The starting design was a 120-residue nanobody (VHH) modelled against a mostly helical surface of a YecA family protein from Pseudomonadota.

Target sequence: MSDDIGDNTHITQSVRIMNPELQIPLTDADFAELDRLLDNYPGSCSLEELDGLFCALIVGPEVIMPSEWLPVVLGEEEAYEISEEDTRRVFELLLRHWNTVVSGFREDWSGLSAEEGAEQMYFPFLDDPADSGFPLAEGWARGFRDGLDWLEEQYWDALEQDEECVAVLNLIAAFDTGEKSPGQLLTEDERDEVISLLVAGLQYIYVFWRRYLKVVNAPREPVLAEDAPGRNEECPCGSGKKYKKCCGSPEKLH

Starting nanobody: QGQLVESGGGLVQPGGSLRLSCADAGSLFSLAFLGWYRQAPGKERELVARITPGGSTDYADFVKGRFTISRDNAKSTLYLQMNSLKPEDTAMYYCAKMFFPSIYDGFDYWGQGTRVTVSA

Structure prediction before any mutation:
């Protein structure tokens, strides 16, 4: 369980919880150490990739445990020579960053000033924005898309039907390519605007899934026939059909 | 962000047609939700039509098929084709560019409006 955050009240007692040292965000030096240690893991994610992956998994509809994403972040090949101490350090740094990303999402930011909210909202991890700044977001966008691939088909269908979720995917594409349209690069001011909208849009996706889950997880009781007509009686809707072939059909009873 | 300029309003007789345009000199038009709103004297501003980045449209009930909203992302321009105009369509018409309108108000951008007058 655990948990933690938002409306997730189903928590386990065993997982990790509440080690307060794991709630401490990574410093720049910690990120540099993590990057160096990941060199021991062939095929591991870059820092931008793992941040994008974490973001996608955390905003999504499913609870994802560290045992599920650790093999993806570290890669499937055997690590080079690495001590047990360094292995524990890698896991600590990854878990601290995961917890930081988790804390960057809420269903409701009211109760904080705009400045306090902006300081606590998730912001994508980007390496030093060199001269162009793009396509430095390519790693983040790749990690995020990889995380979206974890969605089962029914969740993917729901995402695609929500026009605001689709708008976020389009912002990520602009963030990834550095282009506002084919062949037209973003200016620096437009890049900053895309990033600000992306931060807001990622919060929207988080809220979208929490609302979606409340609907699909609502308790469902058996249909009780307080006023249902008999199956062979004429349907009260006025269709002229028998109840069992109209409002009482299996399609209508769900 | 948000340099929206409406045009195409004017005086027209009942049953006539007008085409409103909204040019966006700002940025990120193709990623935005767009809408037309109207406000008659003494009344509150009301939705006329809305179009998503993906092209899905939604109309107020009073439109009843007389108006068509459309967007041209290459020209960063939103349109409203208004047919079969009635005196009650007389109002100031505004375009809006919105990002994530379901949960945010701070990303709404509005034009200054164009006047439509329908009278004999």
């Amino acid at each position: 369980m655990s948990d933690d955050i938002g409306d997730n009240t189903h928590i386990t007692q065993s997982v990790r919880i509440m080690n307060p040292e794991l709630q401490i965000p990574l410093t720049d030096a910690d990120f540099a150490e993590l990057d160096r240690l990941l060199d021991n893991y062939p095929g591991s994610c870059s820092l931008e990739e793992l941040d994008g992956l974490f973001c996608a998994l955390i905003v999504g509809p499913e609870v994802i445990m560290p045992s599920e994403w650790l093999p993806v972040v570290l890669g499937e090949e055997e690590a080079y020579e690495i001590s047990e101490e360094d292995t524990r350090r890698v896991f600590e740094l990854l878990l601290r960053h995961w917890n930081t990303v988790v804390s960057g999402f809420r269903e409701d930011w009211s109760g904080l000033s705009a400045e306090e909210g902006a300081e606590q909202m998730y912001f994508p991890f980007l390496d030093d924005p060199a001269d162009s700044g793009f396509p430095l977001a390519e790693g983040w966008a790749r990690g995020f898309r990889d995380g979206l691939d974890w969605l089962e088909e029914q969740y993917w269908d729901a995402l695609e039907q929500d026009e605001e979720c689709v708008a976020v995917l389009n912002l990520i594409a602009a963030f990834d390519t550095g282009e506002k349209s084919p062949g037209q690069l973003l200016t620096e001011d437009e890049r900053d605007e895309v990033i600000s909208l992306l931060v807001a849009g990622l919060q929207y996706i988080y809220v979208f899934w929490r609302r979606y889950l409340k609907v699909v997880n609502a308790p469902r009781e058996p249909v009780l026939a307080e006023d249902a007509p008999g199956r062979n009686e004429e349907c009260p809707c006025g269709s002229g059909k028998k109840y069992k072939k109209c409002c009482g059909s299996p399609e209508k009873l769900h | 962000q948000g340099q929206l300029v409406e045009s195409g309003g004017g005086l027209v007789q009942p049953g006539g047609s007008l085409r409103l345009s909204c040019a966006d000199a700002g940025s990120l038009f193709s990623l935005a939700f767009l809408g037309w709103y109207r406000q008659a004297p003494g009344k509150e501003r009301e939705l006329v039509a809305r179009i998503t980045p993906g092209g899905s449209t939604d109309y107020a009930d009073f439109v009843k098929g007389r108006f068509t909203i459309s967007r041209d992302n290459a020209k960063s321009t939103l349109y409203l084709q208004m047919n079969s105009l009635k005196p009650e369509d007389t109002a100031m018409y505004y375009c809006a560019k919105m990002f994530f309108p379901s949960i945010y108000d701070g990303f709404d951008y509005w034009g200054q409006g164009t006047r439509v007058t329908v009278s004999a």

Each chain is numbered sequentially, without an antibody numbering scheme. The binder's CDR3 laid F99, F100 and F107 on a hydrophobic patch around target L197. Binder S102 hydrogen-bonded to target E164, while T52 and S56 of CDR2 bonded to the neighboring E163. In CDR1, S27 and L28 lay against the target helix bearing E190, E193 and V194. All structures and binding outcomes described here were predicted, and none was measured.

## Trial 1: T52S and I103G

Binder T52 had hydrogen-bonded to and rested against target E163, and binder I103 had touched target Y204. With both shortened, predicted affinity fell. No reliable pose emerged, so lost packing was only a possible cause, and the starting design was retained.

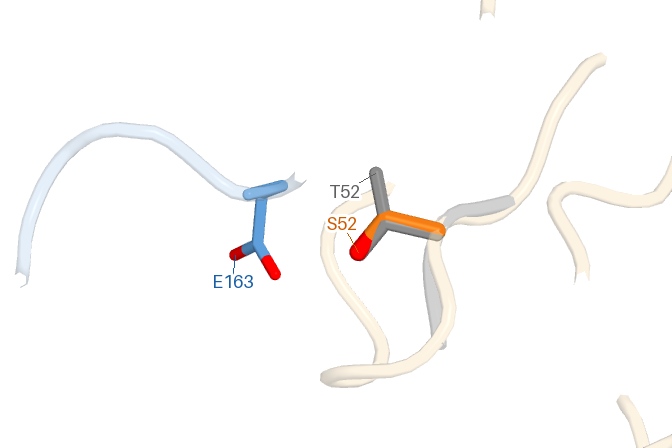
T52S overlaid on the earlier pose beside target E163, with the old side chain gray, the new one orange and the target blue. Each close-up shows one of several predicted models, with close polar atoms joined by dashes; some don't hold up in repeat predictions, and the text doesn't count them.

## Trial 2: Y104M

Methionine replaced binder Y104, which had contacted target A200 and hydrogen-bonded to its backbone. The calculation favored this substitution, and it was carried forward. M104 made no consistent target contact, and binder Q1 lost its hydrogen bond to target E193, so the contacts did not explain the gain.

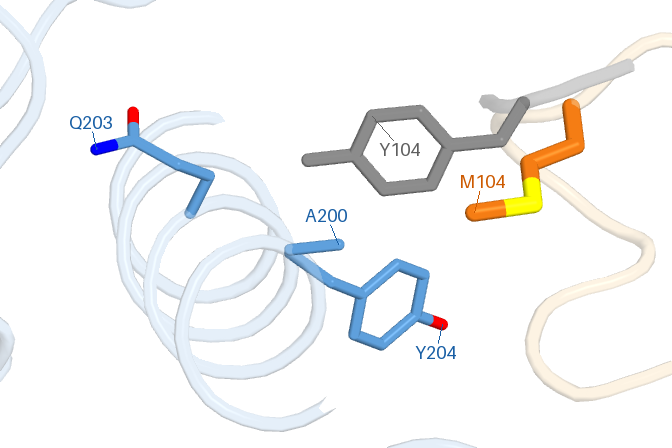
Y104M with target A200, Q203 and Y204.

## Trial 3: F100M and I103F

Binder F100 had sat among target V168, L171, L197, A200 and G201, while I103 touched target Y204. The double variant was expected to be a much weaker binder than the best design so far. It could not be placed with confidence. Methionine may have filled the patch less well than a flat ring, although added bulk at position 103 could also have been responsible.

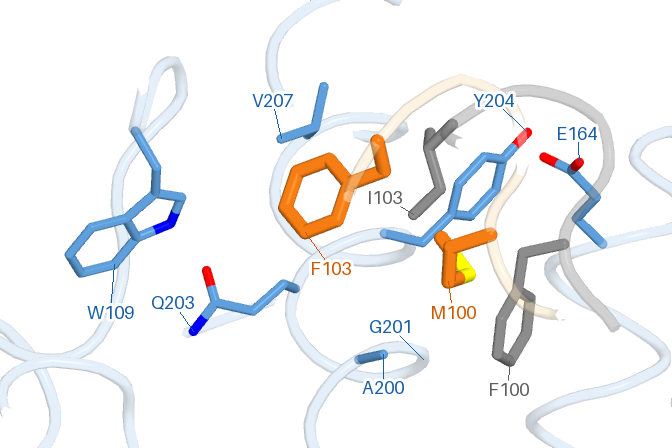
F100M and I103F with nearby target residues, including A200, G201 and Y204.

## Trial 4: L31K and R50K

Lysines replaced binder L31, which had grazed target N170, L171, A174, K180 and V194, and binder R50, which had formed a salt bridge with target E163. Predicted affinity fell sharply, and the pose was uncertain. K31 might have been repelled by target K180, or K50 might have bridged less well than arginine despite keeping the charge.

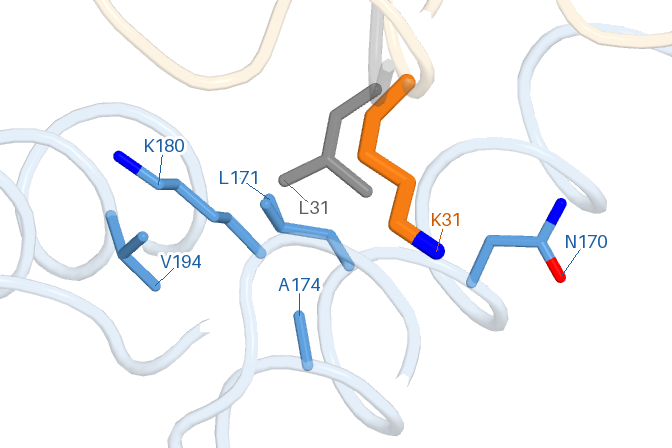
L31K with target N170, L171, A174, K180 and V194.

## Trial 5: L28V

Binder L28, which had rested on target E190, E193 and V194, became valine. This single substitution was strongly disfavored by the calculation, leaving no dependable pose. Valine is hydrophobic too, but it is shorter and branches nearer the backbone, so leucine's reach and shape probably mattered.

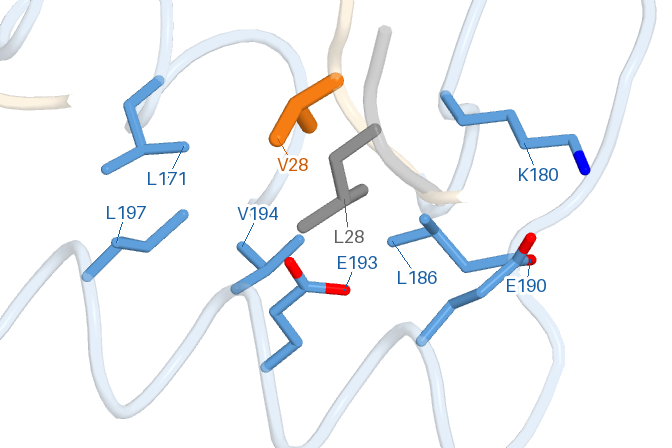
L28V among target residues including E190, E193 and V194.

## Trial 6: L28R and L31T

Arginine took the place of binder L28 against target E190, E193 and V194, and threonine replaced binder L31, in light contact around target L171. A far weaker binder was predicted, with no trustworthy placement. Arginine might have paired with the nearby glutamates, but the loss of two nonpolar side chains plausibly outweighed any attraction.

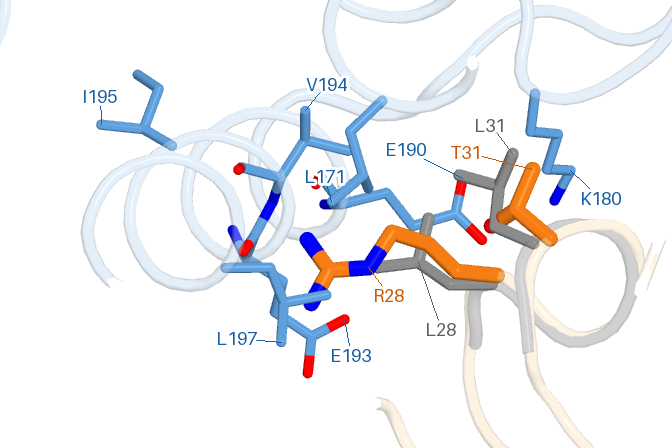
L28R and L31T overlaid on the earlier pose, with target residues including L171, E190, E193 and V194.

## Trial 7: F33Y and S102N

Binder F33 had lain against target E163, E164 and A167, and binder S102 had made both backbone and side-chain hydrogen bonds to E164. Changing the two brought a large fall in predicted affinity. The new contacts were unresolved. Asparagine may have been too long to reproduce serine's bonding, or the tyrosine hydroxyl may have lacked room in this setting.

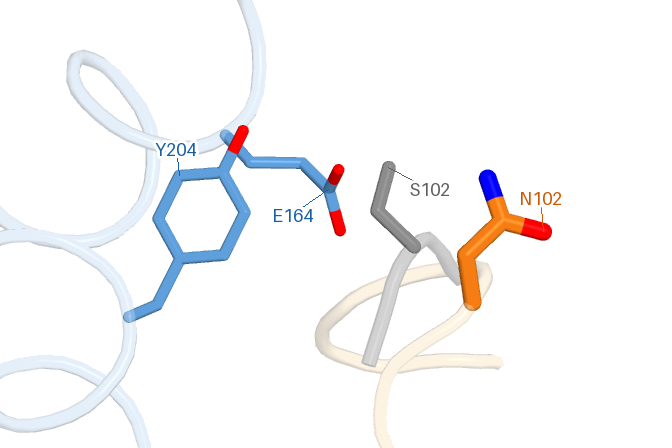
S102N overlaid on the earlier pose, with target E164 and Y204.

## Trial 8: L31F and P101F

Phenylalanine was introduced at binder L31, which had brushed the target around A174, and at binder P101, which had leaned on target E164. The calculation heavily disfavored the pair and gave no reliable pose. Either ring might have crowded the interface, and removing proline could have loosened CDR3.

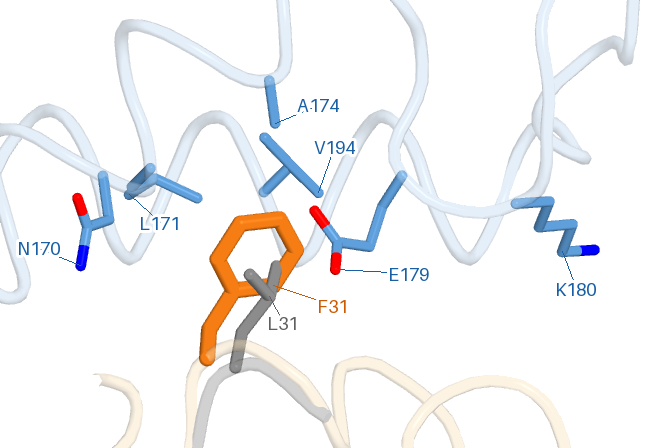
L31F with target residues including N170, L171, A174 and K180.

## Trial 9: S30I and L31D

Binder S30 had hydrogen-bonded to the backbone of target K180, next to the loosely seated binder L31. Predicted affinity fell, and the Y104M variant remained the best design so far.

The pose shifted. D31 touched and hydrogen-bonded to target N170, whereas I30 found no lasting partner. Binder L28 exchanged target E190 and E193 for L171, and binder F33 lost target E163. New contacts from binder S27 to target K180 and from binder T52 to target E163 apparently did not compensate.

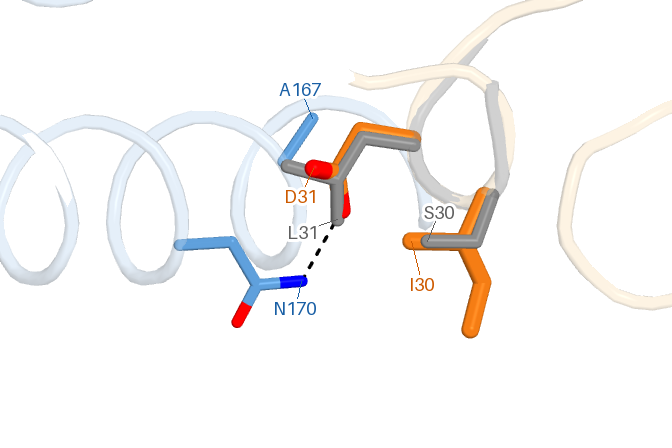
L31D and S30I with target A167 and N170, the old binder overlaid on the new pose.

## Trial 10: S30E and F107Y

Glutamate replaced binder S30, the partner of the target K180 backbone, and tyrosine replaced binder F107, which by then had no stable target contact. Predicted affinity rose, and both substitutions were kept. E30 lay against target K180 and S181, while Y107 settled on target L197 and A200. An acid beside a lysine and a ring on the hydrophobic patch were both plausible benefits, but their effects were not separated.

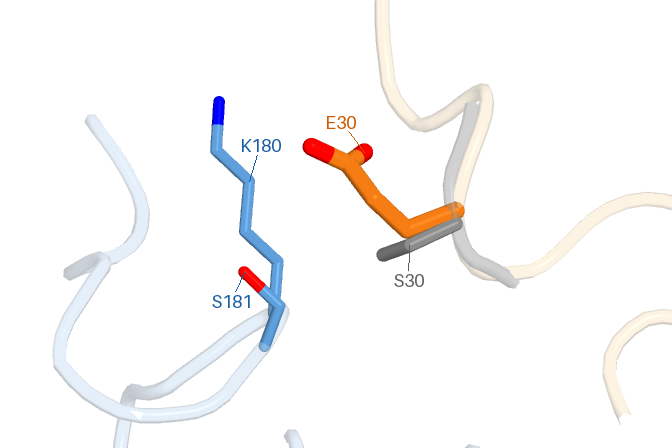
S30E with target K180 and S181.

## Trial 11: F33Y

Binder F33, still against target E163, E164 and A167, was now changed alone. The variant was expected to bind much more weakly than the best design so far and was dropped. With no credible pose, the cause was uncertain, but the surrounding side chains may not have accommodated the extra hydroxyl.

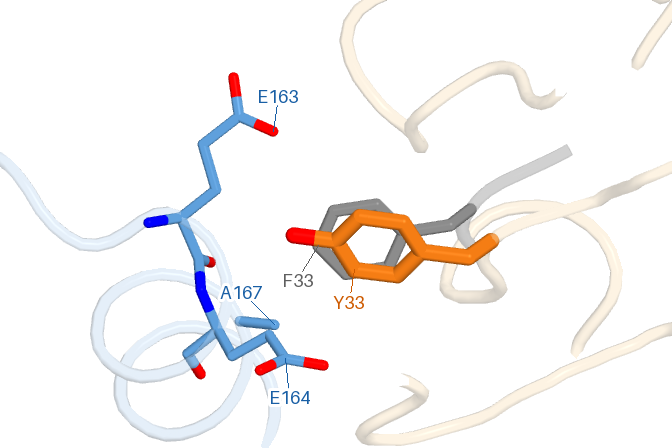
F33Y with target E163, E164 and A167.

## Trial 12: F99V and P101Y

In CDR3, F99 had contacted target L197 and P101 had contacted target E164. Replacing both was strongly disfavored by the calculation, and the binder's position was left unclear. Valine may have fallen short of L197, or tyrosine may have disturbed a loop shape that proline supported.

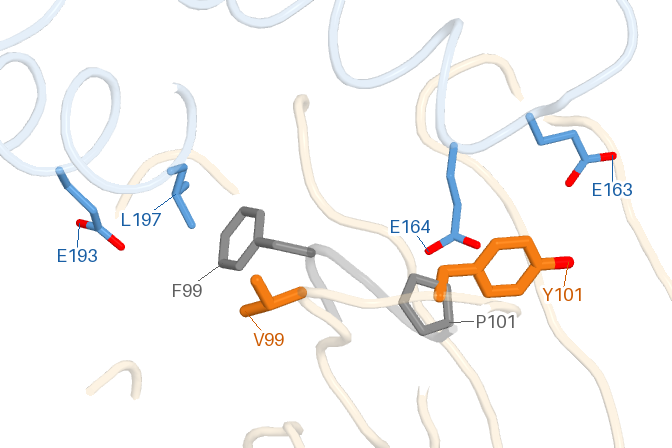
F99V and P101Y overlaid on the earlier pose, with target E163, E164, E193 and L197.

## Trial 13: F33Y and I103G

Tyrosine again replaced binder F33 beside target E163, E164 and A167, and glycine replaced binder I103, which no longer touched the target consistently. This combination was expected to be a stronger binder, and both substitutions were carried forward.

Y33 rested on target A167 and hydrogen-bonded to N170, while G103 only grazed target E164. Binder L31, F100 and P101 gained contacts with target K180, V168 and E163, respectively, although S27 lost target E190 and F100 lost target A200. Only I103G distinguished this variant from that of trial 11, so glycine perhaps supplied the room or flexibility that tyrosine needed. It was not shown to help alone, having been part of a disfavored pair in trial 1.

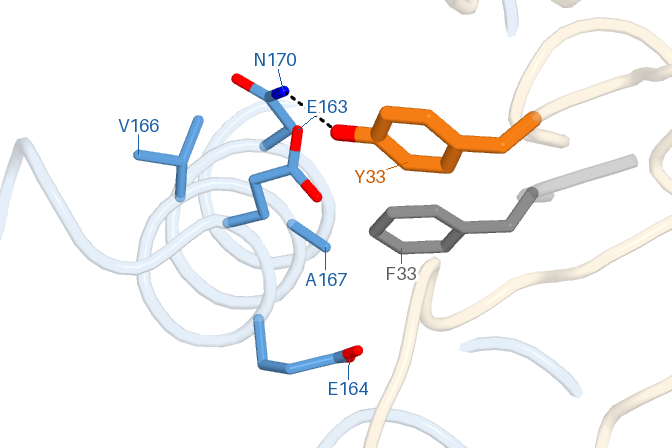
F33Y with target E163, E164, V166, A167 and N170.

## Trial 14: L28Y and Y33R

Binder L28 had remained on target E190, E193 and V194, and binder Y33 on target A167 and N170. When both were replaced, predicted affinity fell steeply and no firm pose was obtained. Tyrosine may have been too bulky for position 28, or flexible arginine a poor substitute for the ring at 33.

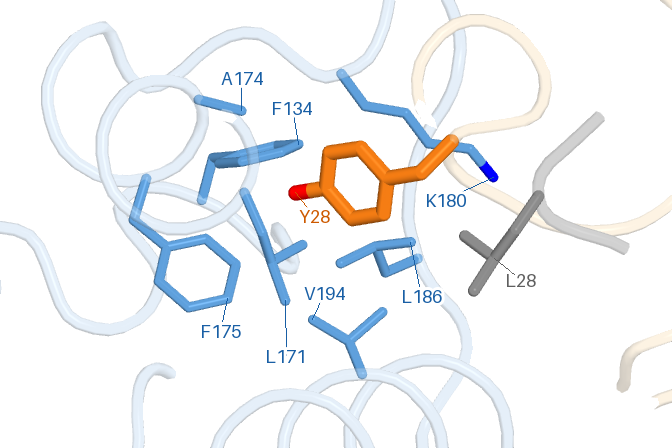
L28Y among target residues including L171, F175, L186 and V194.

## Trial 15: F99N

Asparagine replaced binder F99, which had lain on target L197. The calculation disfavored it by a wide margin. Its contacts could not be assigned, but a small polar amide would be expected to cover leucine poorly, consistent with the result when valine replaced this ring in trial 12.

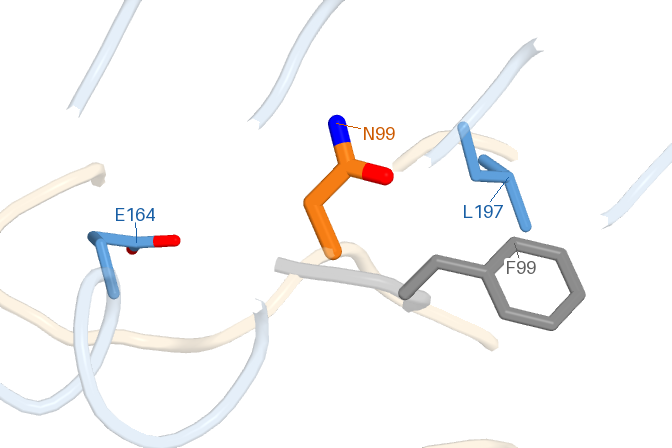
F99N overlaid on the earlier pose, with target E164 and L197.

## The final design and the target's preferences

The best design overall came from trial 13 and carried S30E, F33Y, I103G, Y104M and F107Y. It was predicted to be a far stronger binder than the start, with moderate confidence in the modelled interface.

Final nanobody: QGQLVESGGGLVQPGGSLRLSCADAGSLFELAYLGWYRQAPGKERELVARITPGGSTDYADFVKGRFTISRDNAKSTLYLQMNSLKPEDTAMYYCAKMFFPSGMDGYDYWGQGTRVTVSA

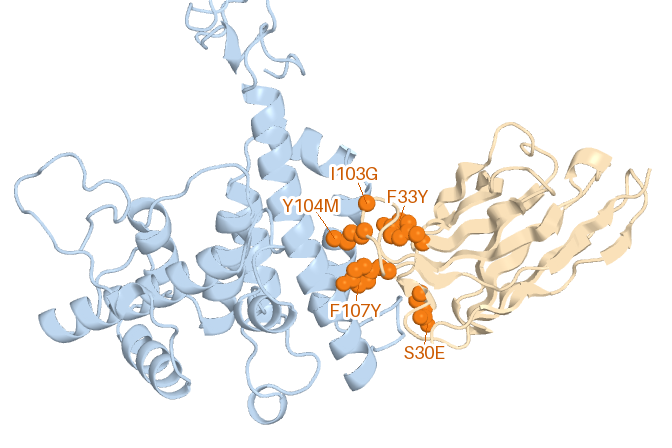
The final complex, with the target pale blue, the binder pale orange and the side chains that differ from the start as orange spheres.

The predictions favored aromatic CDR3 side chains over the target's hydrophobic patch: F99 on L197, F100 among V168, L171, L197 and G201, and Y107 on L197 and A200. Methionine was preferred to tyrosine at binder position 104 and finally rested on target Y204. In CDR1, leucine at 28 suited the helix around target V194, and L31 lay on target A174 and K180.

Around this core, the favored design matched polar partners. Binder E30 and R50 formed salt bridges with target K180 and E163, respectively, and binder S102, beside P101, hydrogen-bonded to target E164. Binder Y33 bonded to target N170 but was favored only alongside G103.

The calculations argued most directly against shortening binder L28 to valine, making F99 small and polar, or introducing Y33 while keeping I103. Changes to binder L31, R50, F100, P101 and S102 were also disfavored, but only ever tested in pairs, so the case for preserving each was less certain.